# Side-chain chemistry of a minibinder against a plant SUMO

An exposed β-strand edge poses a mixed chemical problem: a binder must satisfy backbone hydrogen bonds while accommodating both greasy and charged side chains. Here that edge belonged to the small ubiquitin-related modifier (SUMO) of flowering plants, and its partner was a 94-residue minibinder. Every structure and binding effect described below was computed rather than measured.

Target sequence: MSGIPNSEQEETKPSTDQLVHINLKVKDQNQNEVFFRIKRNTQLKKLMTAYCDRQSVDPNTIVFLFDGRRLKETQTPEELDMEDGDEIDAMLHQTGGSTI

Starting binder: MSRRRRISREEFERKLRELIDMVEYYLRTGGRGLDLIETLRRIQRLEEEIADYLGIELDDHIIAASSLEELADFIYNVMEEFLERVRRKLRESQ

Predicted complex (target, then binder):
């Protein structure tokens, strides 16, 4: 057993569970992409609010989808097993039918 | 005397210089020639490694960018403040 500090026991494997943040891409129907850096344990409400503020849209007009499932504001990237680089689709509710 | 550091002091200084150089390059050139996603990932990786070395806890700041132009808020407000925290921490270590 090589218990000497001079062992080759360096942790060379980058581990995404050791990173506090992940990068997510939000893509709308106009091919616009917005990249968000968010902590894995942060509620997605923070991302949704930031997105809607940037796009100057009413949050009630947008549905966010991940893997085809509607996201809830209280969910976190961690509980959804999101990985760095994952995509979220931002879709307009079909109440106005406008494309901006 | 073996310390359980993930990286050496020399490696830390090299990574810190790389982060500073990337931020300065962006501020000087507006990010010309850089890929947005790759730039965000490299800055994030460096920030987290530097913070881990110094024992700095990263803030819960959400960053949003859709172009290198929009990365400016990240650079001016978040990374400059982070670098100031790093400078302060290094002075405390003397």
């Amino acid at each position: 057993m090589s218990g000497i500090p001079n062992s080759e026991q360096e942790e060379t494997k980058p581990s995404t569970d050791q990173l506090v943040h992940i990068n997510l891409k939000v893509k709308d129907q106009n091919q616009n992409e917005v990249f968000f850096r968010i902590k894995r344990n942060t509620q997605l409400k923070k991302l949704m609010t930031a997105y809607c503020d940037r796009q100057s849209v009413d949050p009630n007009t947008i549905v966010f989808l991940f893997d085809g499932r509607r996201l809830k504001e209280t969910q976190t990237p961690e509980e959804l097993d999101m990985e760095d680089g994952d995509e979220i689709d931002a879709m307009l509710h079909q109440t106005g039918g406008s494309t901006i | 005397m073996s310390r359980r550091r993930r990286i050496s002091r020399e490696e830390f200084e090299r990574k810190l210089r790389e982060l500073i150089d990337m931020v300065e390059y962006y501020l000087r050139t507006g990010g010309r020639g850089l890929d947005l996603i790759e730039t965000l990932r490299r800055i994030q990786r460096l920030e987290e490694e530097i913070a881990d070395y110094l024992g700095i806890e990263l803030d819960d700041h959400i960053i949003a960018a859709s172009s290198l132009e929009e990365l400016a808020d990240f650079i001016y407000n978040v990374m400059e403040e982070f670098l100031e925290r790093v400078r302060r921490k290094l002075r405390e270590s003397q």

Initially, binder Ile63 and Ala65 paired backbone to backbone with target Arg37 and Phe35, flanked by contacts from a loop and the second and third helices. Each variant was compared with its parent, the best design at that point. All mutations were in the binder.

## 1. Positions 41, 64 and 70

The first variant had glutamate in place of Arg41, glycine in place of Ala64 and tryptophan in place of Glu70. Arg41 and Glu70 had formed salt bridges with target Asp84 and Arg54, respectively, while Ala64 touched target Phe36 and Arg54.

The predicted effect on binding was unfavorable, and the parent stayed. No reliable pose emerged; lost charge pairs or a floppier strand may have contributed.

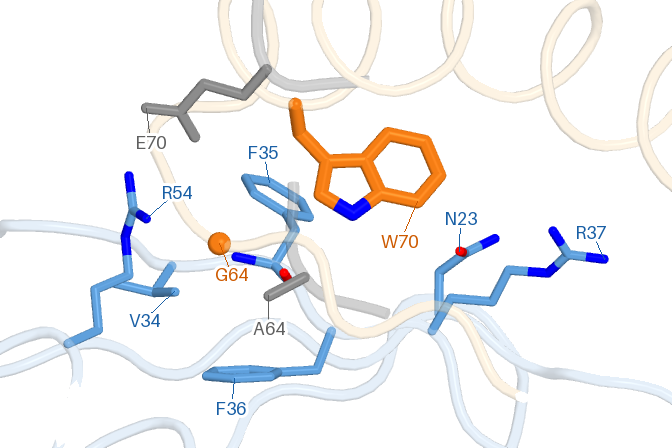
Glycine in place of Ala64 and tryptophan in place of Glu70 near target Phe36 and Arg54, with old side chains gray, new ones orange and target residues blue. In every panel, a dashed line is a polar contact in that particular model; a bond that most other predictions lack is treated as absent in the text.

## 2. Positions 6, 45 and 64

This variant carried histidine in place of Arg6, glutamate in place of Arg45 and valine in place of Ala64. Only the strand alanine had steady contacts, with target Phe36 and Arg54.

Predicted binding moved upward, making this the parent. Glu45 met target Leu19, and Val64 kept only the Phe36 contact, while binder Phe74 left target Arg37. Valine's preference for strands may have helped, although no mutation was isolated.

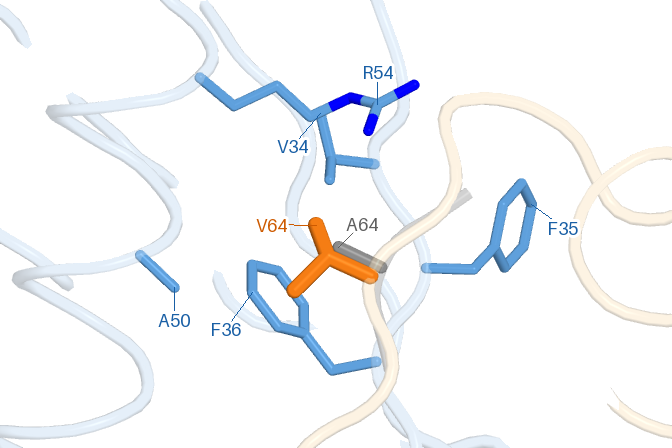
Valine in place of Ala64, near target Phe36 and Arg54.

## 3. Position 62

The sole mutation was valine in place of Ile62, a loop residue nestled among target Phe36, Ile38, Lys46 and Leu47.

With it, the binder was predicted to grip worse, and it was dropped. The pose was uncertain, but a side chain one carbon smaller probably filled this hydrophobic groove less well.

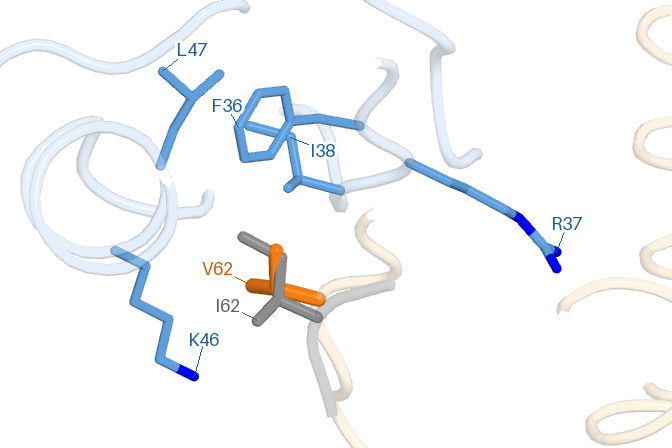
Valine in place of Ile62, among target Phe36, Ile38, Lys46 and Leu47.

## 4. Positions 37, 60 and 64

Asparagine stood in place of Ile37, methionine in place of Asp60 and tyrosine in place of Val64. Ile37 had grazed target Asp84 and Gly85, Asp60 had salt-bridged target Lys39 and hydrogen-bonded to Lys46, and Val64 had touched target Phe36.

Computed binding was greatly diminished, and the parent remained. With no dependable pose, a lost charge pair and crowding by tyrosine were only possibilities.

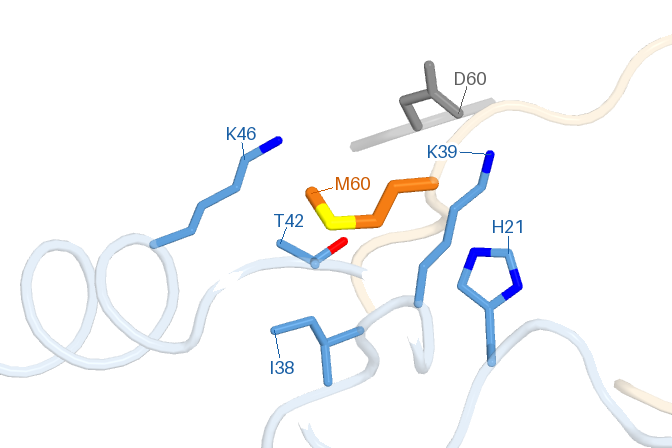
Methionine in place of Asp60, laid onto the parent's pose near target Lys39 and Lys46.

## 5. Positions 44, 45 and 62

The variant combined lysine in place of Gln44, aspartate in place of Glu45 and valine in place of Ile62. Gln44 had contacted target His21 and Arg37, Glu45 target Leu19, and Ile62 the groove.

The predicted effect was strongly unfavorable, and nothing was kept. No clear arrangement resulted. Lysine near target Arg37 may have added repulsion to the cost of valine.

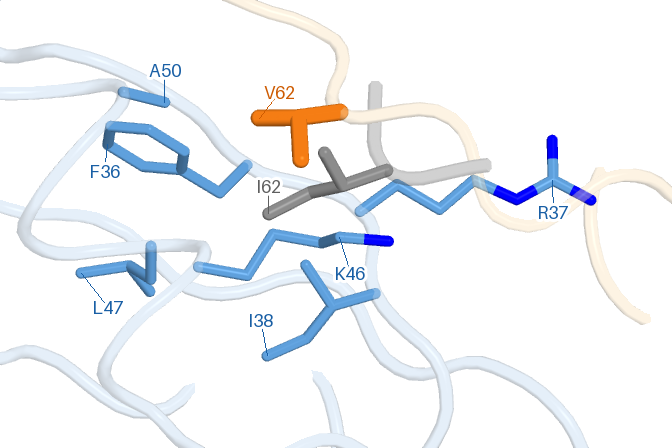
Valine in place of Ile62, near target Phe36, Ile38 and Ala50.

## 6. Positions 26, 44 and 48

Phenylalanine went in place of Tyr26, asparagine in place of Gln44 and glutamine in place of Glu48. Tyr26 had no steady target partner. On the second helix, Gln44 had touched target His21 and Arg37, and Glu48 target Leu19, Val20 and His21.

Predicted binding rose sharply, giving a new parent. Asn44 hydrogen-bonded to target Arg37, Gln48 retained a bond to the target Val20 backbone, and binder Glu47 and Leu58 gained contacts with target His21. This rearranged polar network plausibly fitted better, though the credit could not be divided.

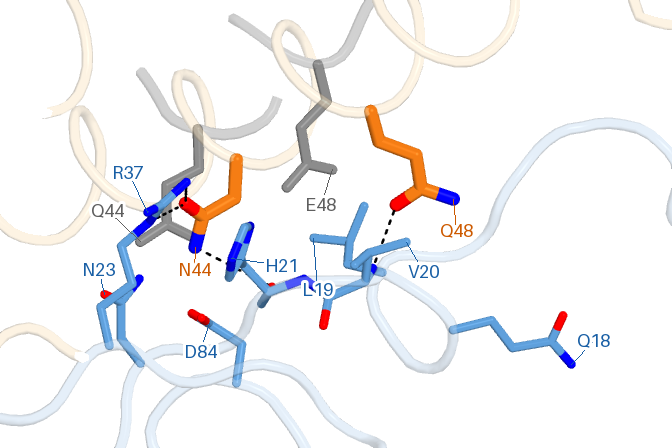
Asparagine in place of Gln44 and glutamine in place of Glu48, near target Val20, His21 and Arg37.

## 7. Position 44

This variant had leucine in place of Asn44, which had rested on target His21 and hydrogen-bonded to Arg37.

The binder was expected to grip far worse, and asparagine stayed. No trustworthy pose was found. Leucine is similar in size but has no amide, suggesting that this site needed hydrogen bonding.

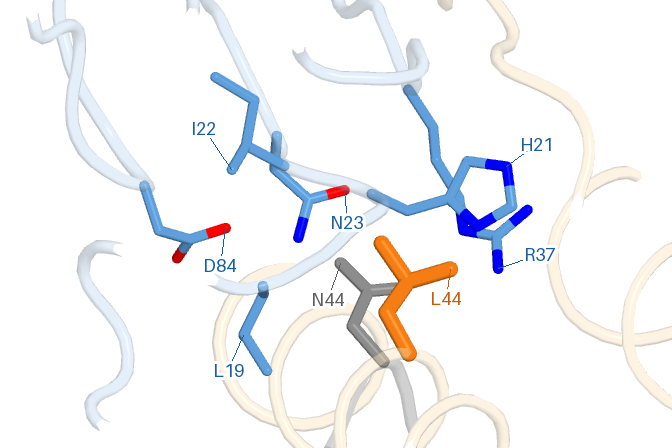
Leucine in place of Asn44, laid onto the parent's pose near target His21, Asn23 and Arg37.

## 8. Positions 40, 47 and 49

The second helix received arginine in place of Leu40, glutamine in place of Glu47 and aspartate in place of Glu49. Leu40 had touched target Asn23, Glu47 had bonded to target His21 and Arg37, and Glu49 lacked steady contacts.

Modelled binding was severely diminished, and the variant was discarded. Its placement was unresolved, but adding a cation while removing an anion near target Arg37 was a plausible cause.

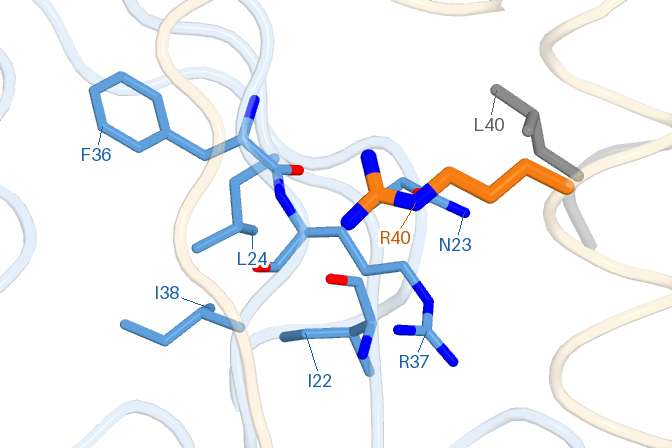
Arginine in place of Leu40, laid onto the parent's pose near target Asn23 and Arg37.

## 9. Positions 6, 43 and 62

Arginine returned in place of His6, with valine in place of both Ile43 and Ile62. Only Ile62, in the groove, had steadily touched the target.

The computed effect was highly unfavorable, leaving the parent unchanged. Val62 still reached target Phe36, Ile38 and Lys46, while contacts shifted elsewhere, including the loss of binder Leu71 from target Phe35. Looser groove packing was possible, although the contacts did not explain so large a drop.

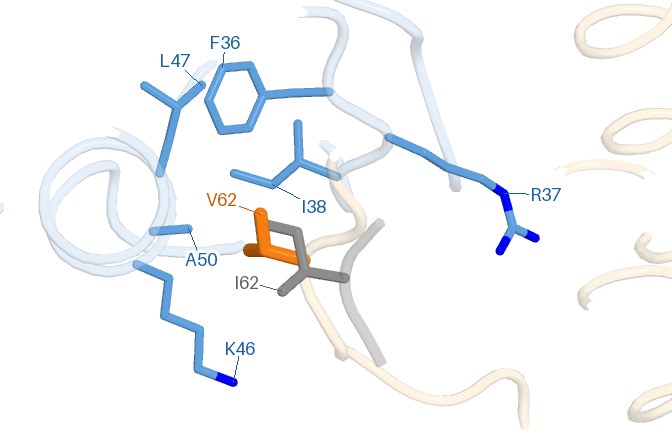
Valine in place of Ile62, beside target Phe36, Ile38 and Lys46.

## 10. Position 70

The third helix took alanine in place of Glu70, the salt-bridge partner of target Arg54.

Predicted binding went up, and the mutation was retained. Ala70 made no steady contact, but binder Leu71 and Ile75 now met target Asn23 and Arg37, respectively, while Gln48 lost some target contacts. Better seating of this helix may have outweighed the salt bridge.

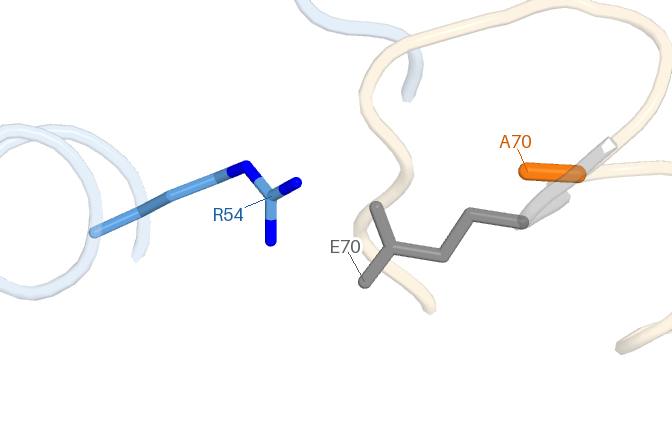
Alanine in place of Glu70, near target Arg54.

## 11. Positions 8, 37 and 63

The mutations were threonine in place of Ser8, methionine in place of Ile37 and aspartate in place of Ile63. Ser8 had no lasting contact, Ile37 had brushed target Asp84, and Ile63 had lain against target Arg37.

The modelled grip was worse, so the parent stood. Asp63 kept the backbone pairing and salt-bridged target Arg37, but binder Leu71 lost target Asn23. Aspartate's low strand propensity and desolvation cost may have exceeded the gain.

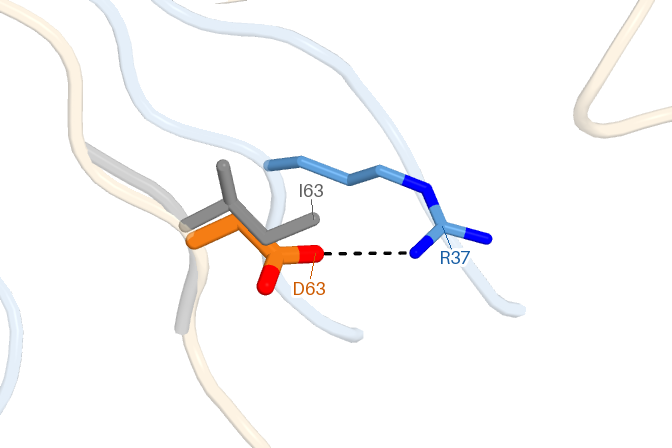
Aspartate in place of Ile63, beside target Arg37.

## 12. Positions 47, 63 and 89

This variant had threonine in place of Glu47, aspartate in place of Ile63 and arginine in place of Lys89. Glu47 and Ile63 had both engaged target Arg37, Glu47 also reaching His21; Lys89 had no steady partner.

Predicted binding was much diminished, and none was adopted. The pose was undetermined, but disturbing two partners of target Arg37 could have compounded the cost.

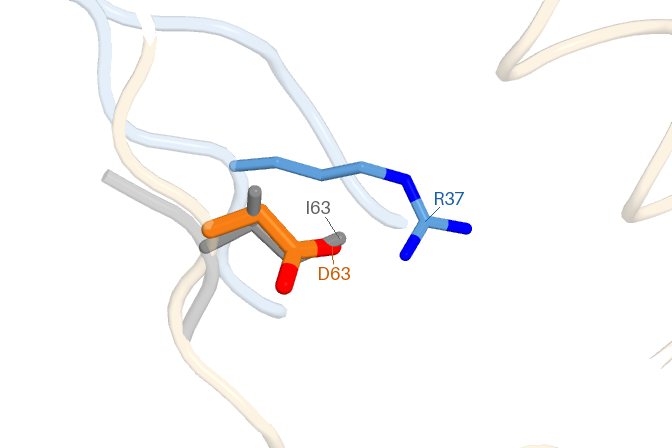
Aspartate in place of Ile63, with target Arg37.

## 13. Positions 37, 63 and 70

Methionine in place of Ile37 and aspartate in place of Ile63 came with glutamate in place of Ala70. The isoleucines had skimmed target Asp84 and pressed on target Arg37, respectively; Ala70 had no steady contact.

The expected effect on binding was unfavorable, and the parent was kept. Asp63 and Glu70 formed salt bridges with target Arg37 and Arg54, yet binder Leu71 again left target Asn23. Charge pairs apparently substituted poorly for packing.

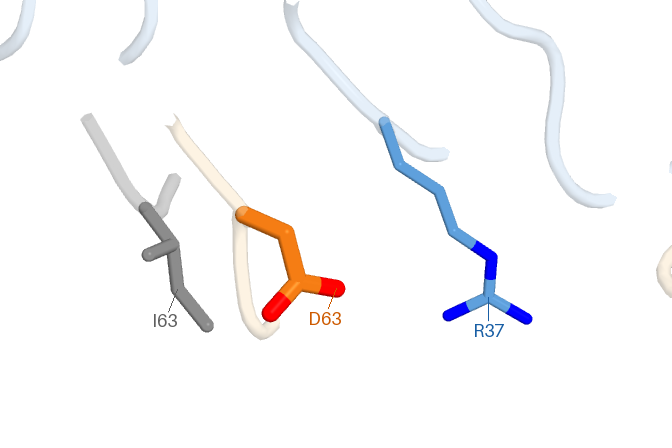
Aspartate in place of Ile63, near target Arg37.

## 14. Positions 8, 37 and 43

Threonine in place of Ser8 and methionine in place of Ile37 accompanied valine in place of Ile43. Only Ile37 had reached the target, lightly, at Asp84.

Computed binding moved upward, and this became the parent. Met37 grazed target Asp84 and Gly85, and binder Asn44 traded a bond to the target His21 backbone for one to Asn23. These contacts did not clearly explain the gain, but the contrast with variant 11 further implicated Asp63 in that loss.

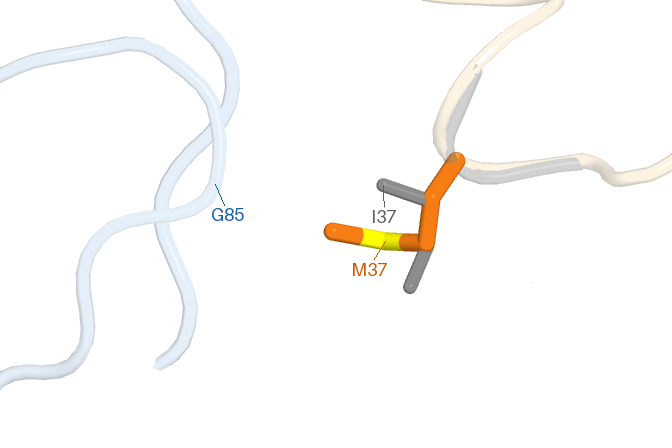
Methionine in place of Ile37 near target Gly85, with the old binder laid onto the new pose.

## 15. Positions 62, 63 and 84

Valine went in place of Ile62, aspartate in place of Ile63 and arginine in place of Glu84. The isoleucines had occupied the groove and leaned on target Arg37; Glu84 lacked steady contacts.

This binder was predicted to grip far worse and was set aside. Val62 lost target Leu47, and Asp63 salt-bridged target Arg37. Reduced packing at adjacent positions was the likely reason.

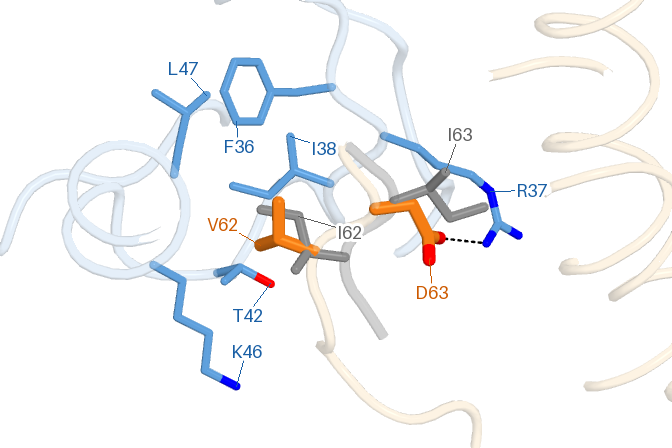
Valine in place of Ile62 and aspartate in place of Ile63, near target Phe36, Arg37 and Leu47.

## 16. Positions 4, 40 and 71

The variant carried isoleucine in place of Arg4, arginine in place of Leu40 and valine in place of Leu71. Arg4 had no steady partner, Leu40 had brushed target Asn23, and Leu71 had covered target Asn23 and Phe35.

Modelled binding was greatly diminished, and the parent remained. No credible pose emerged; a bulky cation at position 40 or a shorter reach at 71 might have been responsible.

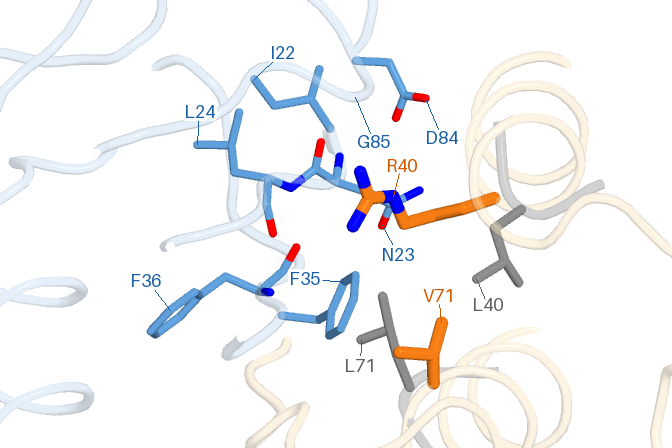
Valine in place of Leu71 and arginine in place of Leu40, laid onto the parent's pose near target Asn23 and Phe35.

## The resulting design and the target's preferences

Variant 14 was the best overall, inheriting the mutations of variants 2, 6 and 10. Its interface was confidently modelled, and its predicted binding was far better than that of the start.

Final binder: MSRRRHITREEFERKLRELIDMVEYFLRTGGRGLDLMETLRRVNELEQEIADYLGIELDDHIIVASSLEALADFIYNVMEEFLERVRRKLRESQ

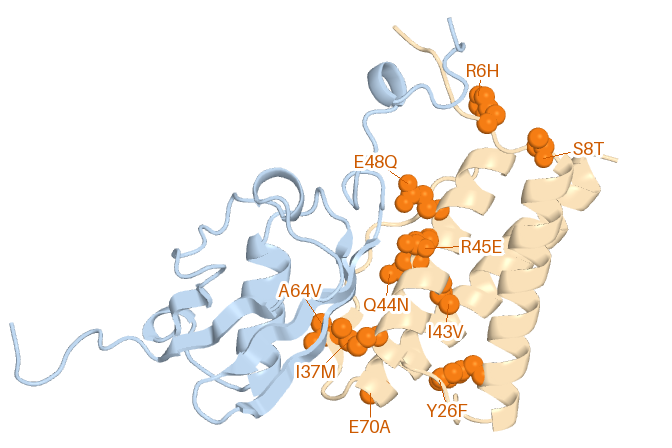
The final complex, with the target pale blue, the binder pale orange and side chains that differ from the start as orange spheres.

The predictions favored a short hydrophobic binder strand paired with target Phe35 and Arg37. Binder Ile62 filled the adjacent groove, Ile63 lay on target Arg37, and Val64 on target Phe36. On the third helix, they favored alanine over glutamate at 70, with nonpolar Leu71 and Ile75 against the target's sheet. The preferred polar contacts came from a short amide at binder position 44, glutamate at 47 facing target Arg37 and, less certainly, glutamine at 48 and aspartate at 60.

The predictions disfavored valine at 62 and leucine at 44, each tested alone, and aspartate at 63 and arginine at 40, seen only in combinations. Overall, they favored close packing and well-placed hydrogen bonds over additional salt bridges.